# Shaping a nanobody against a cyanobacterial DUF4189 protein

The target was a DUF4189 domain-containing protein from Cyanobacteriota, or possibly one domain of it. Its modelled binding site combined a hydrophobic N-terminal helix, strands bearing tryptophans, and a helix rich in tyrosine and aspartate.

Target sequence: MFLSRFLTHWTSHFIFLGIFPLLSSGPVLAQNYFGAISYSPKTGTYGYSYDYSNQQAAINIAQNQCNQRSNGTGDCESLVWFSNACGSLAVASNGSYGSGWGENPDLAEYYAIDTCSDYGGYDCAVLETVCTSGTSF

Starting nanobody (VHH), 119 residues: QVQLVESGGGLVQAGGSLRLSCAASGITFRRYMIGWYRQAPGKERELVAGILIIDGSTYYADSVKGRFTISRDNAKNTVYLQMNSLKPEDTAVYYCAAIDRSSSEEDYWGQGTQVTVSS

Predicted structure:
Amino acid sequence: MFLSRFLTHWTSHFIFLGIFPLLSSGPVLAQNYFGAISYSPKTGTYGYSYDYSNQQAAINIAQNQCNQRSNGTGDCESLVWFSNACGSLAVASNGSYGSGWGENPDLAEYYAIDTCSDYGGYDCAVLETVCTSGTSF
Amino acid sequence: QVQLVESGGGLVQAGGSLRLSCAASGITFRRYMIGWYRQAPGKERELVAGILIIDGSTYYADSVKGRFTISRDNAKNTVYLQMNSLKPEDTAVYYCAAIDRSSSEEDYWGQGTQVTVSS
């Protein structure tokens, strides 16, 4: 899990030792923003998260939301997490589904629909697309 | 099983060129980005260049734009990184990676190839 995640896991720096930190224009601090999507195939409900400060928090929030919305079916799957990026979920009327992620909404949606179609969906359509802050699209 | 094998690293003088190769096997890569990452001693691994297999779109880190070119040969399942105008700052271990865009959990990495740029 590395392209956007490495770019987004990164430690950048920023604040240099300035004698007058209150008076200088400090460096721009890079901040990673995390999101995730979870889905219940049995109920067609889902959970998502965005702009959390770490990966695990984003995943847990999406999963908890899915569990609450599916009302105890127990089948919520964590499909995708993303950082400074977009994630998408696509579903078809025959129950096929897929997820994807990319640097902009169009890429995330493209991969989600493509995955849903490979699993046999003929009418795959995006159910949800979520972007975090920090994307460059 | 997916396997990524890098080659083409070595020692080169500043201003010179190298071409890295990443031979891929094991599955179709349609929903992957193939990326070259690098890690210099004491630094974090960074993405240098990537290519989306689905449509051929490319990404470059600002530090290498105009000097490095990523490309692929689908017939050979091979991705190349052409590195021109090399600088001592480009010295690092270069890794090929396949980043799964349909999920967050099945990325694949090569073992790395050393690139050393001397002044």
């Amino acid at each position: 899990m590395f392209l956007s995640r490495f770019l987004t896991h990164w430690t950048s720096h920023f604040i240099f030792l300035g004698i007058f930190p209150l008076l200088s224009s400090g460096p721009v601090l890079a901040q990673n923003y995390f999101g995730a999507i979870s889905y219940s195939p049995k109920t067609g409900t889902y959970g998502y998260s965005y702009d959390y400060s770490n990966q695990q928090a984003a995943i847990n929030i999406a999963q908890n939301q899915c569990n609450q919305r599916s009302n105890g079916t127990g089948d919520c799957e964590s499909l995708v997490w993303f950082s400074n990026a977009c994630g998408s979920l696509a579903v078809a009327s025959n129950g096929s589904y897929g997820s994807g992620w990319g640097e902009n909404p169009d890429l995330a949606e493209y991969y989600a629909i493509d995955t849903c179609s490979d699993y046999g969906g003929y009418d795959c359509a995006v159910l949800e697309t979520v972007c975090t802050s920090g994307t460059s699209f | 099983q997916v396997q990524l094998v890098e080659s083409g690293g070595g020692l080169v003088q500043a201003g010179g060129s190298l071409r890295l190769s990443c031979a891929a096997s094991g599955i179709t890569f349609r929903r992957y980005m193939i990326g070259w990452y690098r890690q210099a001693p004491g630094k974090e691994r960074e993405l240098v260049a990537g290519i989306l297999i689905i449509d051929g779109s490319t990404y470059y880190a600002d530090s290498v734009k105009g000097r490095f070119t990523i490309s692929r040969d689908n017939a050979k399942n091979t991705v190349y990184l052409q590195m021109n105008s090399l600088k001592p700052e480009d010295t690092a271990v270069y890794y090929c990676a396949a980043i799964d865009r349909s999920s967050s959990e099945e990325d694949y990495w090569g073992q790395g190839t050393q690139v050393t740029v001397s002044s």

Every structure and binding effect here came from computation, not experiment. Numbering runs sequentially along each chain, without an antibody scheme.

At the start, the binder's CDR1 arginines, R30 and R31, formed salt bridges with target D114 and D118. CDR2 rested against target L107, Y110 and Y111, CDR3 reached target W81 and W101, and the framework covered target L3 and F6. Each round modified the best design so far, the incumbent.

## Round 1: Y to Q at position 59, R to E at position 101

The predicted effect of these substitutions on affinity was detrimental. Binder Y59, in CDR2, had no steady contact, while R101, in CDR3, lay against target W101 and Y111 and formed a salt bridge with target E103. The variant could not be placed reliably. Repulsion between the glutamates is plausible, but neither substitution was isolated.

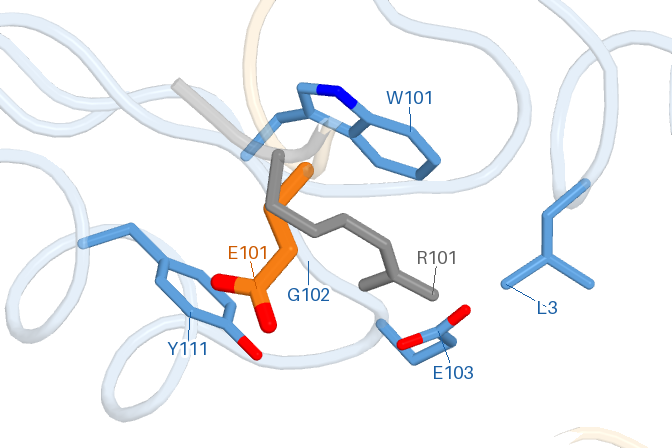
R to E at position 101, overlaid on the earlier pose, with the old side chain gray, the new one orange, and target residues including W101, E103 and Y111 blue. The close-ups each come from a single predicted structure, whose polar contacts are dashed; the text counts only contacts that most of the models share.

## Round 2: S to I at position 102

Given isoleucine here, binding was expected to diminish. Binder S102, in CDR3, had nestled against target T115 and hydrogen-bonded through its backbone to target S99. The new pose was uncertain, but a branched side chain may have crowded this spot.

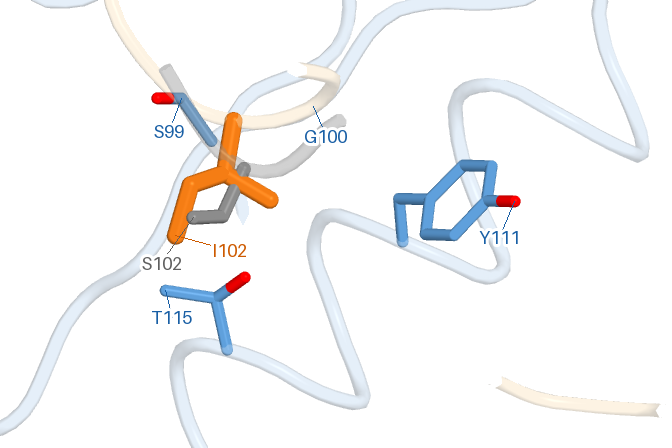
S to I at position 102, with target S99, Y111 and T115.

## Round 3: S to P at position 104

Proline produced weaker modelled binding. Binder S104, in CDR3, had touched target W81 and hydrogen-bonded to that residue's backbone, while its own backbone bonded to target R5. No dependable pose emerged. Proline lacks a hydroxyl and restricts the backbone, and either could have mattered.

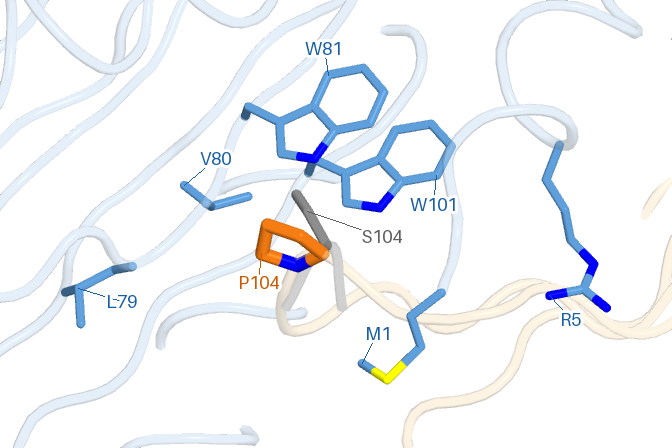
S to P at position 104, with target R5, V80 and W81.

## Round 4: R to K at position 101

For lysine, the prediction was a loss of affinity. The binder's arginine had paired backbones with target W101 and packed against target W101 and Y111. The variant's placement was unresolved, but keeping the positive charge was evidently insufficient, suggesting that side-chain shape mattered.

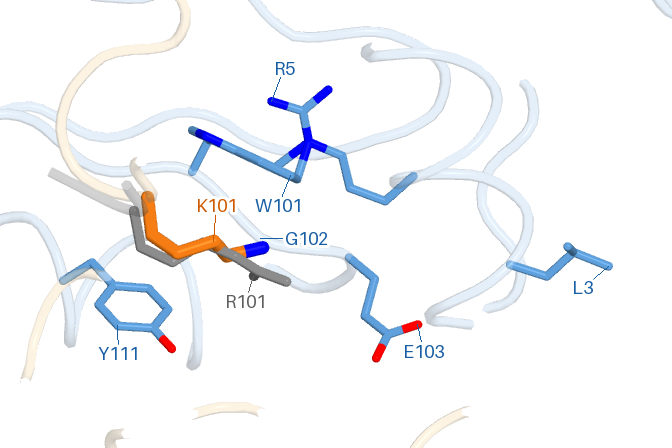
R to K at position 101, with target W101, E103 and Y111.

## Round 5: R to F at position 101

The calculation suggested poorer binding with phenylalanine. An aromatic ring might seem a natural partner for target W101 and Y111, yet no convincing pose resulted. Perhaps a rigid ring could not follow the path of arginine's flexible chain.

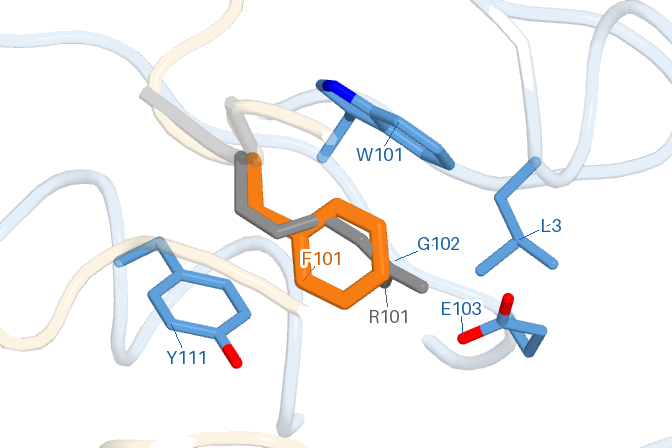
R to F at position 101, overlaid on the earlier pose, with target W101, E103 and Y111.

## Round 6: S to E at position 104

Glutamate was predicted to destabilize the complex, and its pose remained uncertain. Longer than serine and charged, it cannot donate a side-chain hydrogen bond to the backbone of target W81. Together with proline, this pointed to a preference for a small hydroxyl-bearing residue.

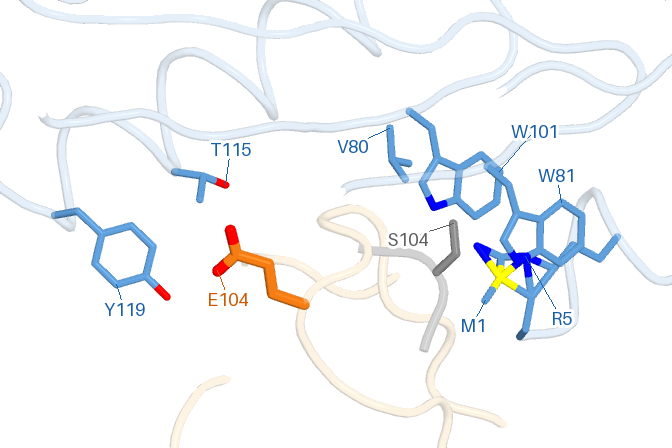
S to E at position 104, overlaid on the earlier pose, with target R5, V80 and W81.

## Round 7: Y to V at position 59

Valine had a detrimental effect on computed affinity. Binder Y59 had no persistent partner on the target and the variant could not be positioned confidently, so the contacts did not explain the loss. The starting design remained the incumbent.

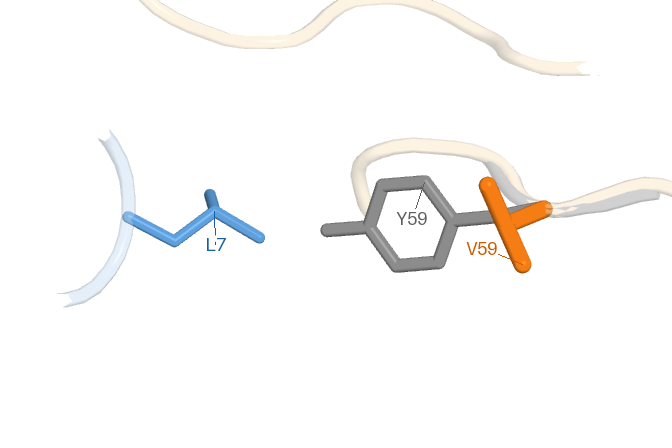
Y to V at position 59, overlaid on the earlier pose, with target L7.

## Round 8: D to N at position 107

With asparagine in this CDR3 position, binding was expected to improve, and the variant became the incumbent. Binder D107 had formed a salt bridge with target R5, whereas N107 made no steady contact and the pose shifted. Losing that bridge does not explain a gain, though it may have let the binder settle more favorably.

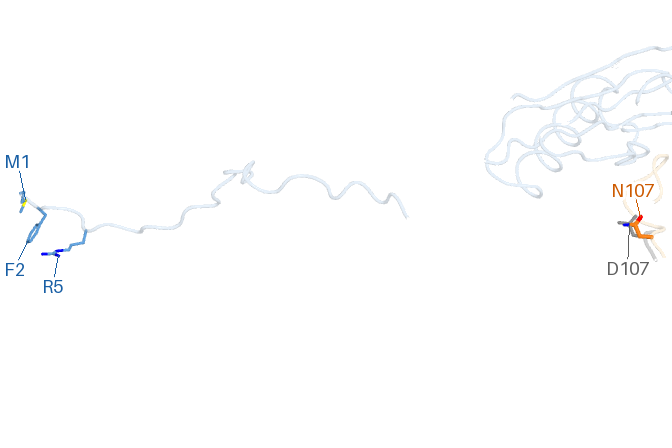
D to N at position 107, with target M1, F2 and R5.

## Round 9: R to F at position 101

On the new incumbent, phenylalanine produced far weaker predicted binding. Binder R101 had retained its contacts with target W101, E103 and Y111, and replacing it again left no trustworthy pose. The ring seemed a poor fit in either background.

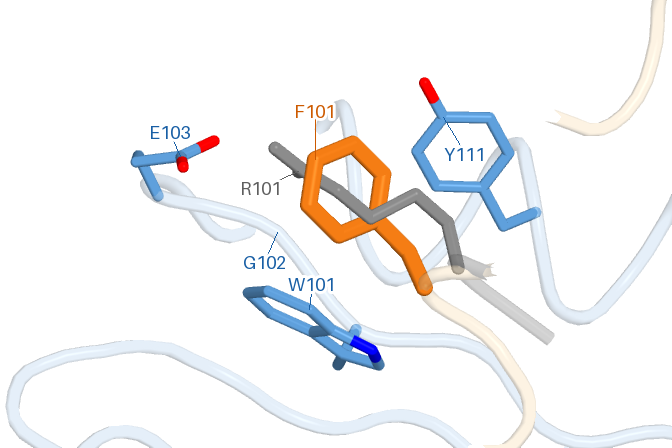
R to F at position 101, overlaid on the earlier pose, with target W101, G102, E103 and Y111.

## Round 10: S to Q at position 102

The prediction for glutamine was a large loss of affinity. Binder S102 had still contacted target S99 and T115, while the variant had no reliable placement. Both a polar and a hydrophobic replacement had now lost, suggesting that size was the problem.

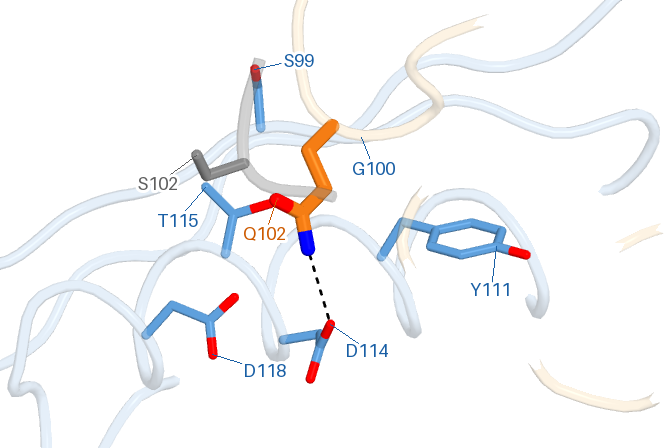
S to Q at position 102, with target S99, Y111 and T115.

## Round 11: M to W at position 33, R to M at position 101

Modelling this pair suggested far better binding, and both substitutions were carried forward. In CDR1, binder M33 had lacked a steady contact, but W33 packed against target F6. Binder M101 gave up the salt bridge to target E103, kept the backbone pairing with target W101 and the packing on target W101 and Y111, and also reached F6.

The pose shifted. Binder R31 traded packing on target Y111 for D118, binder S104 gained target V80, and binder S102 lost its packing on target T115. A broad ring and a flexible nonpolar chain plausibly suited this aromatic surface, but neither could be credited alone.

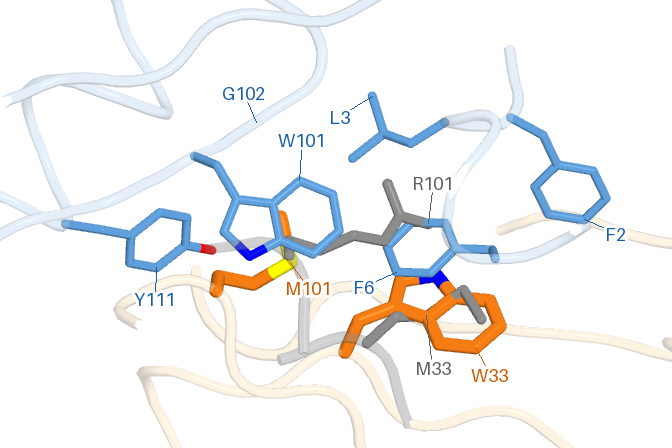
M to W at position 33 and R to M at position 101, with the old binder overlaid on the new pose beside target F6, W101 and Y111.

## Round 12: S to Y at position 103

Tyrosine was predicted to destabilize the complex greatly. Binder S103, in CDR3, had a backbone hydrogen bond to target R5, while Y103 held no steady contact. The binder moved, and its R31 lost both the salt bridge to target D114 and the packing on target D118. The added bulk apparently had consequences well beyond its own loop.

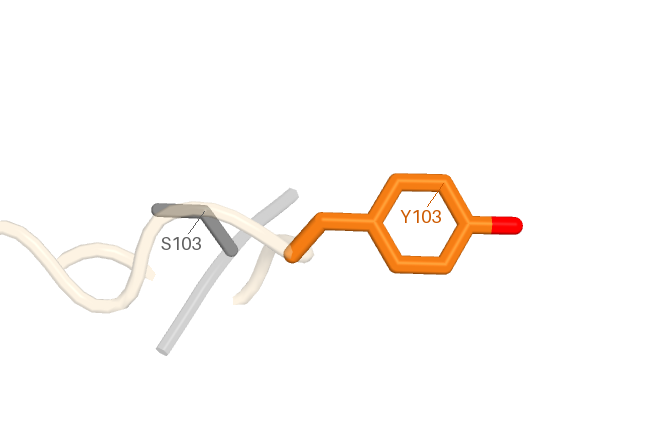
S to Y at position 103, with the old binder overlaid on the new pose and no target residue close enough to draw.

## Round 13: S to I at position 103

The expected effect of isoleucine on affinity was strongly detrimental. Without a credible pose, the fate of the backbone bond to target R5 was unknown. The loop may have lacked room even for this intermediate size.

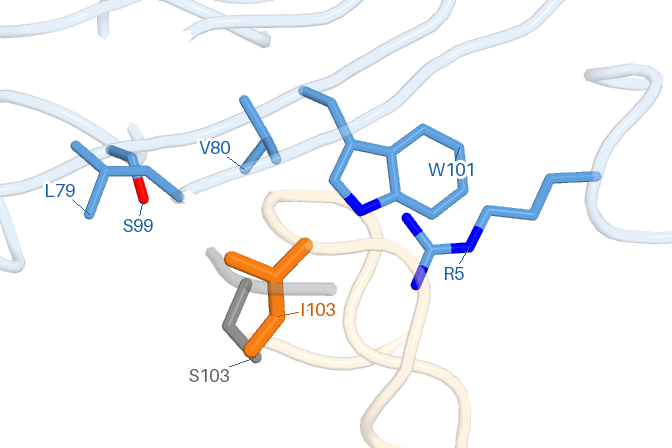
S to I at position 103, overlaid on the earlier pose, with target R5, L79, V80 and W101.

## Round 14: E to Y at position 105

Given tyrosine here, the model expected improved binding, and the substitution was kept. Binder E105, in CDR3, had only grazed target R5. Y105 hydrogen-bonded to target S78 and packed against target S78 and W81, so both hydroxyl and ring probably helped.

Elsewhere, binder Y59 met target L3, and binder S104 gained a hydrogen bond to target R5 while losing its backbone pairing with target L79.

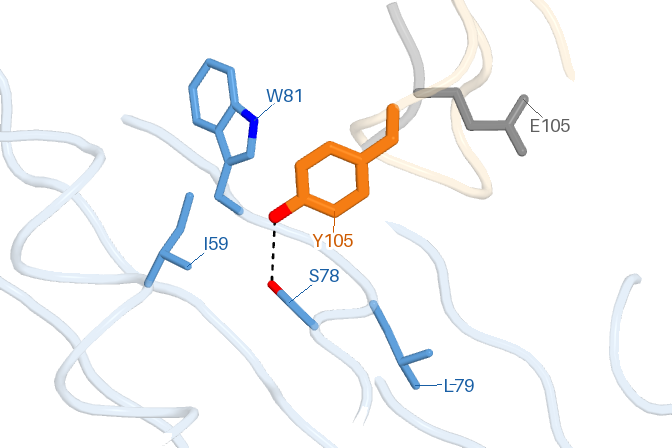
E to Y at position 105, with target S78, L79 and W81.

## Round 15: S to Y at position 103

Retried on this incumbent, tyrosine produced much weaker computed binding. Binder S103 had only brushed target R5, L79, V80 and W101, and the variant found no convincing pose. Light contact did not seem to mean spare room.

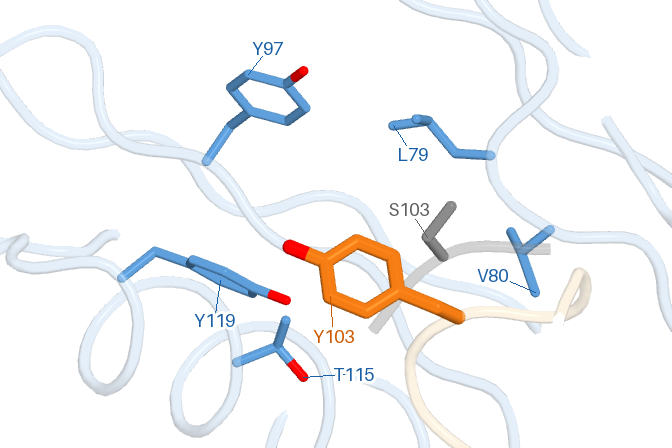
S to Y at position 103, with target L79, V80, Y97 and Y119.

## Round 16: L to I at position 52

The predicted outcome of this CDR2 substitution was a large loss of affinity. Binder L52 had packed against target L107, whereas I52 merely skimmed target L107 and Y111. Isoleucine is the same size but branches nearer the backbone, which probably spoiled the fit.

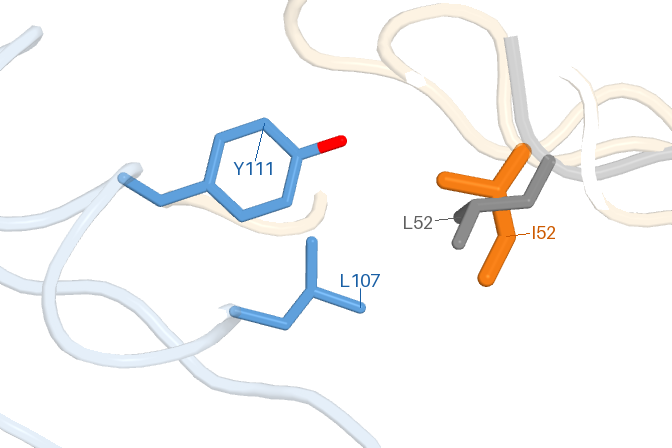
L to I at position 52, with target L107 and Y111.

## Round 17: D to N at position 100

The calculation suggested better binding with asparagine, which joined the incumbent. This CDR3 position kept its backbone hydrogen bond to target W101. Nearby, binder S102 gained a hydrogen bond to target T115, binder S104 recovered its backbone pairing with target L79, and binder Y105 packed against that same leucine. Removing the charge may have helped the loop seat itself.

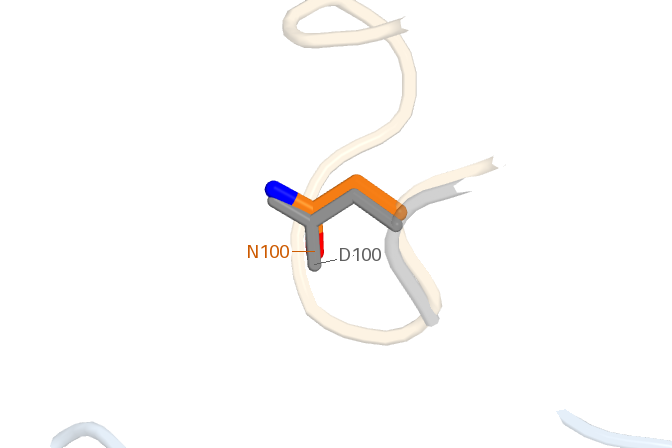
D to N at position 100, with no target residue close enough to draw.

## Round 18: W to L at position 33, S to M at position 103

Together, these substitutions greatly destabilized the modelled complex. Binder L33 still packed against target F6, and binder M103, like the serine before it, made only glancing contacts, now with target S78, L79 and V80. The pose shifted, bringing binder Y37 and I99 against target W10. Bulk at position 103 fitted the earlier losses, but removing the tryptophan could also have contributed.

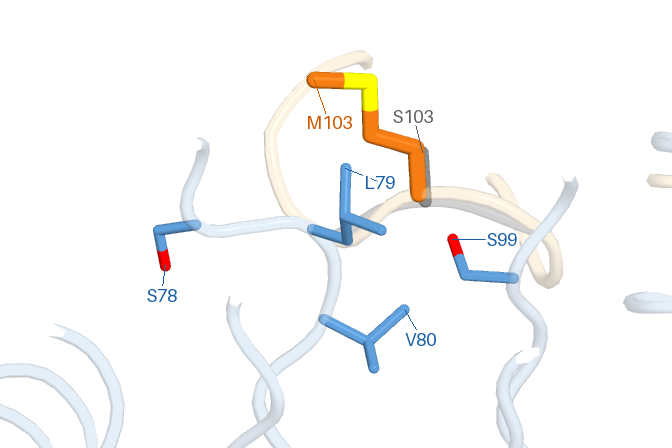
S to M at position 103, with target S78, L79, V80 and S99.

## The final design

The best design came from round 17, with a confidently modelled interface and far better predicted binding than the start. It carried M to W at position 33, D to N at position 100, R to M at position 101, E to Y at position 105, and D to N at position 107.

Final sequence: QVQLVESGGGLVQAGGSLRLSCAASGITFRRYWIGWYRQAPGKERELVAGILIIDGSTYYADSVKGRFTISRDNAKNTVYLQMNSLKPEDTAVYYCAAINMSSSYENYWGQGTQVTVSS

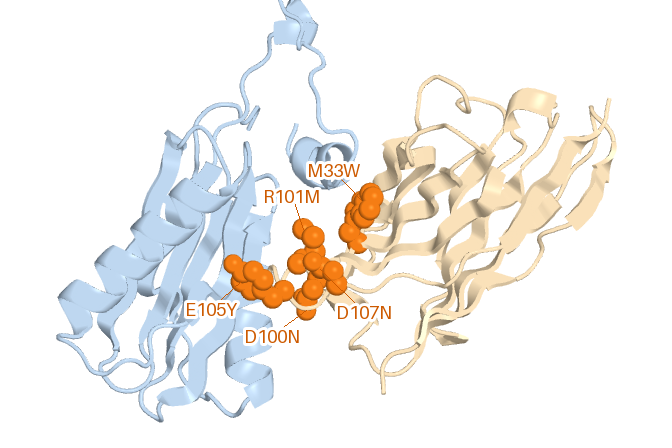
The final complex, with the target pale blue, the binder pale orange, and side chains that differ from the start as orange spheres.

## What this target wants from a binder

The predictions favored a CDR3 that hydrogen-bonds along the target's strands, pairing binder 101 with target W101 and binder 104 with target L79 through their backbones. They preferred small serines at binder positions 102 to 104, tyrosine at 105 against target S78 and W81, and neutral asparagine over aspartate at binder 100 and 107.

Around that loop, they favored well-shaped hydrophobic side chains: binder W33 and M101, as a pair, against target F6, W101 and Y111, and binder L52 against target L107. Binder R30 and R31 supplied salt bridges to the target's acidic helix, and binder I54 covered its tyrosines, though none of the three was varied.

The predictions argued against larger residues at binder 102 to 104, proline at 104, lysine or phenylalanine at 101, isoleucine at 52, and valine at 59. Overall, they seemed to favor close fit over charge in CDR3, which lost both of its starting salt bridges as computed binding improved.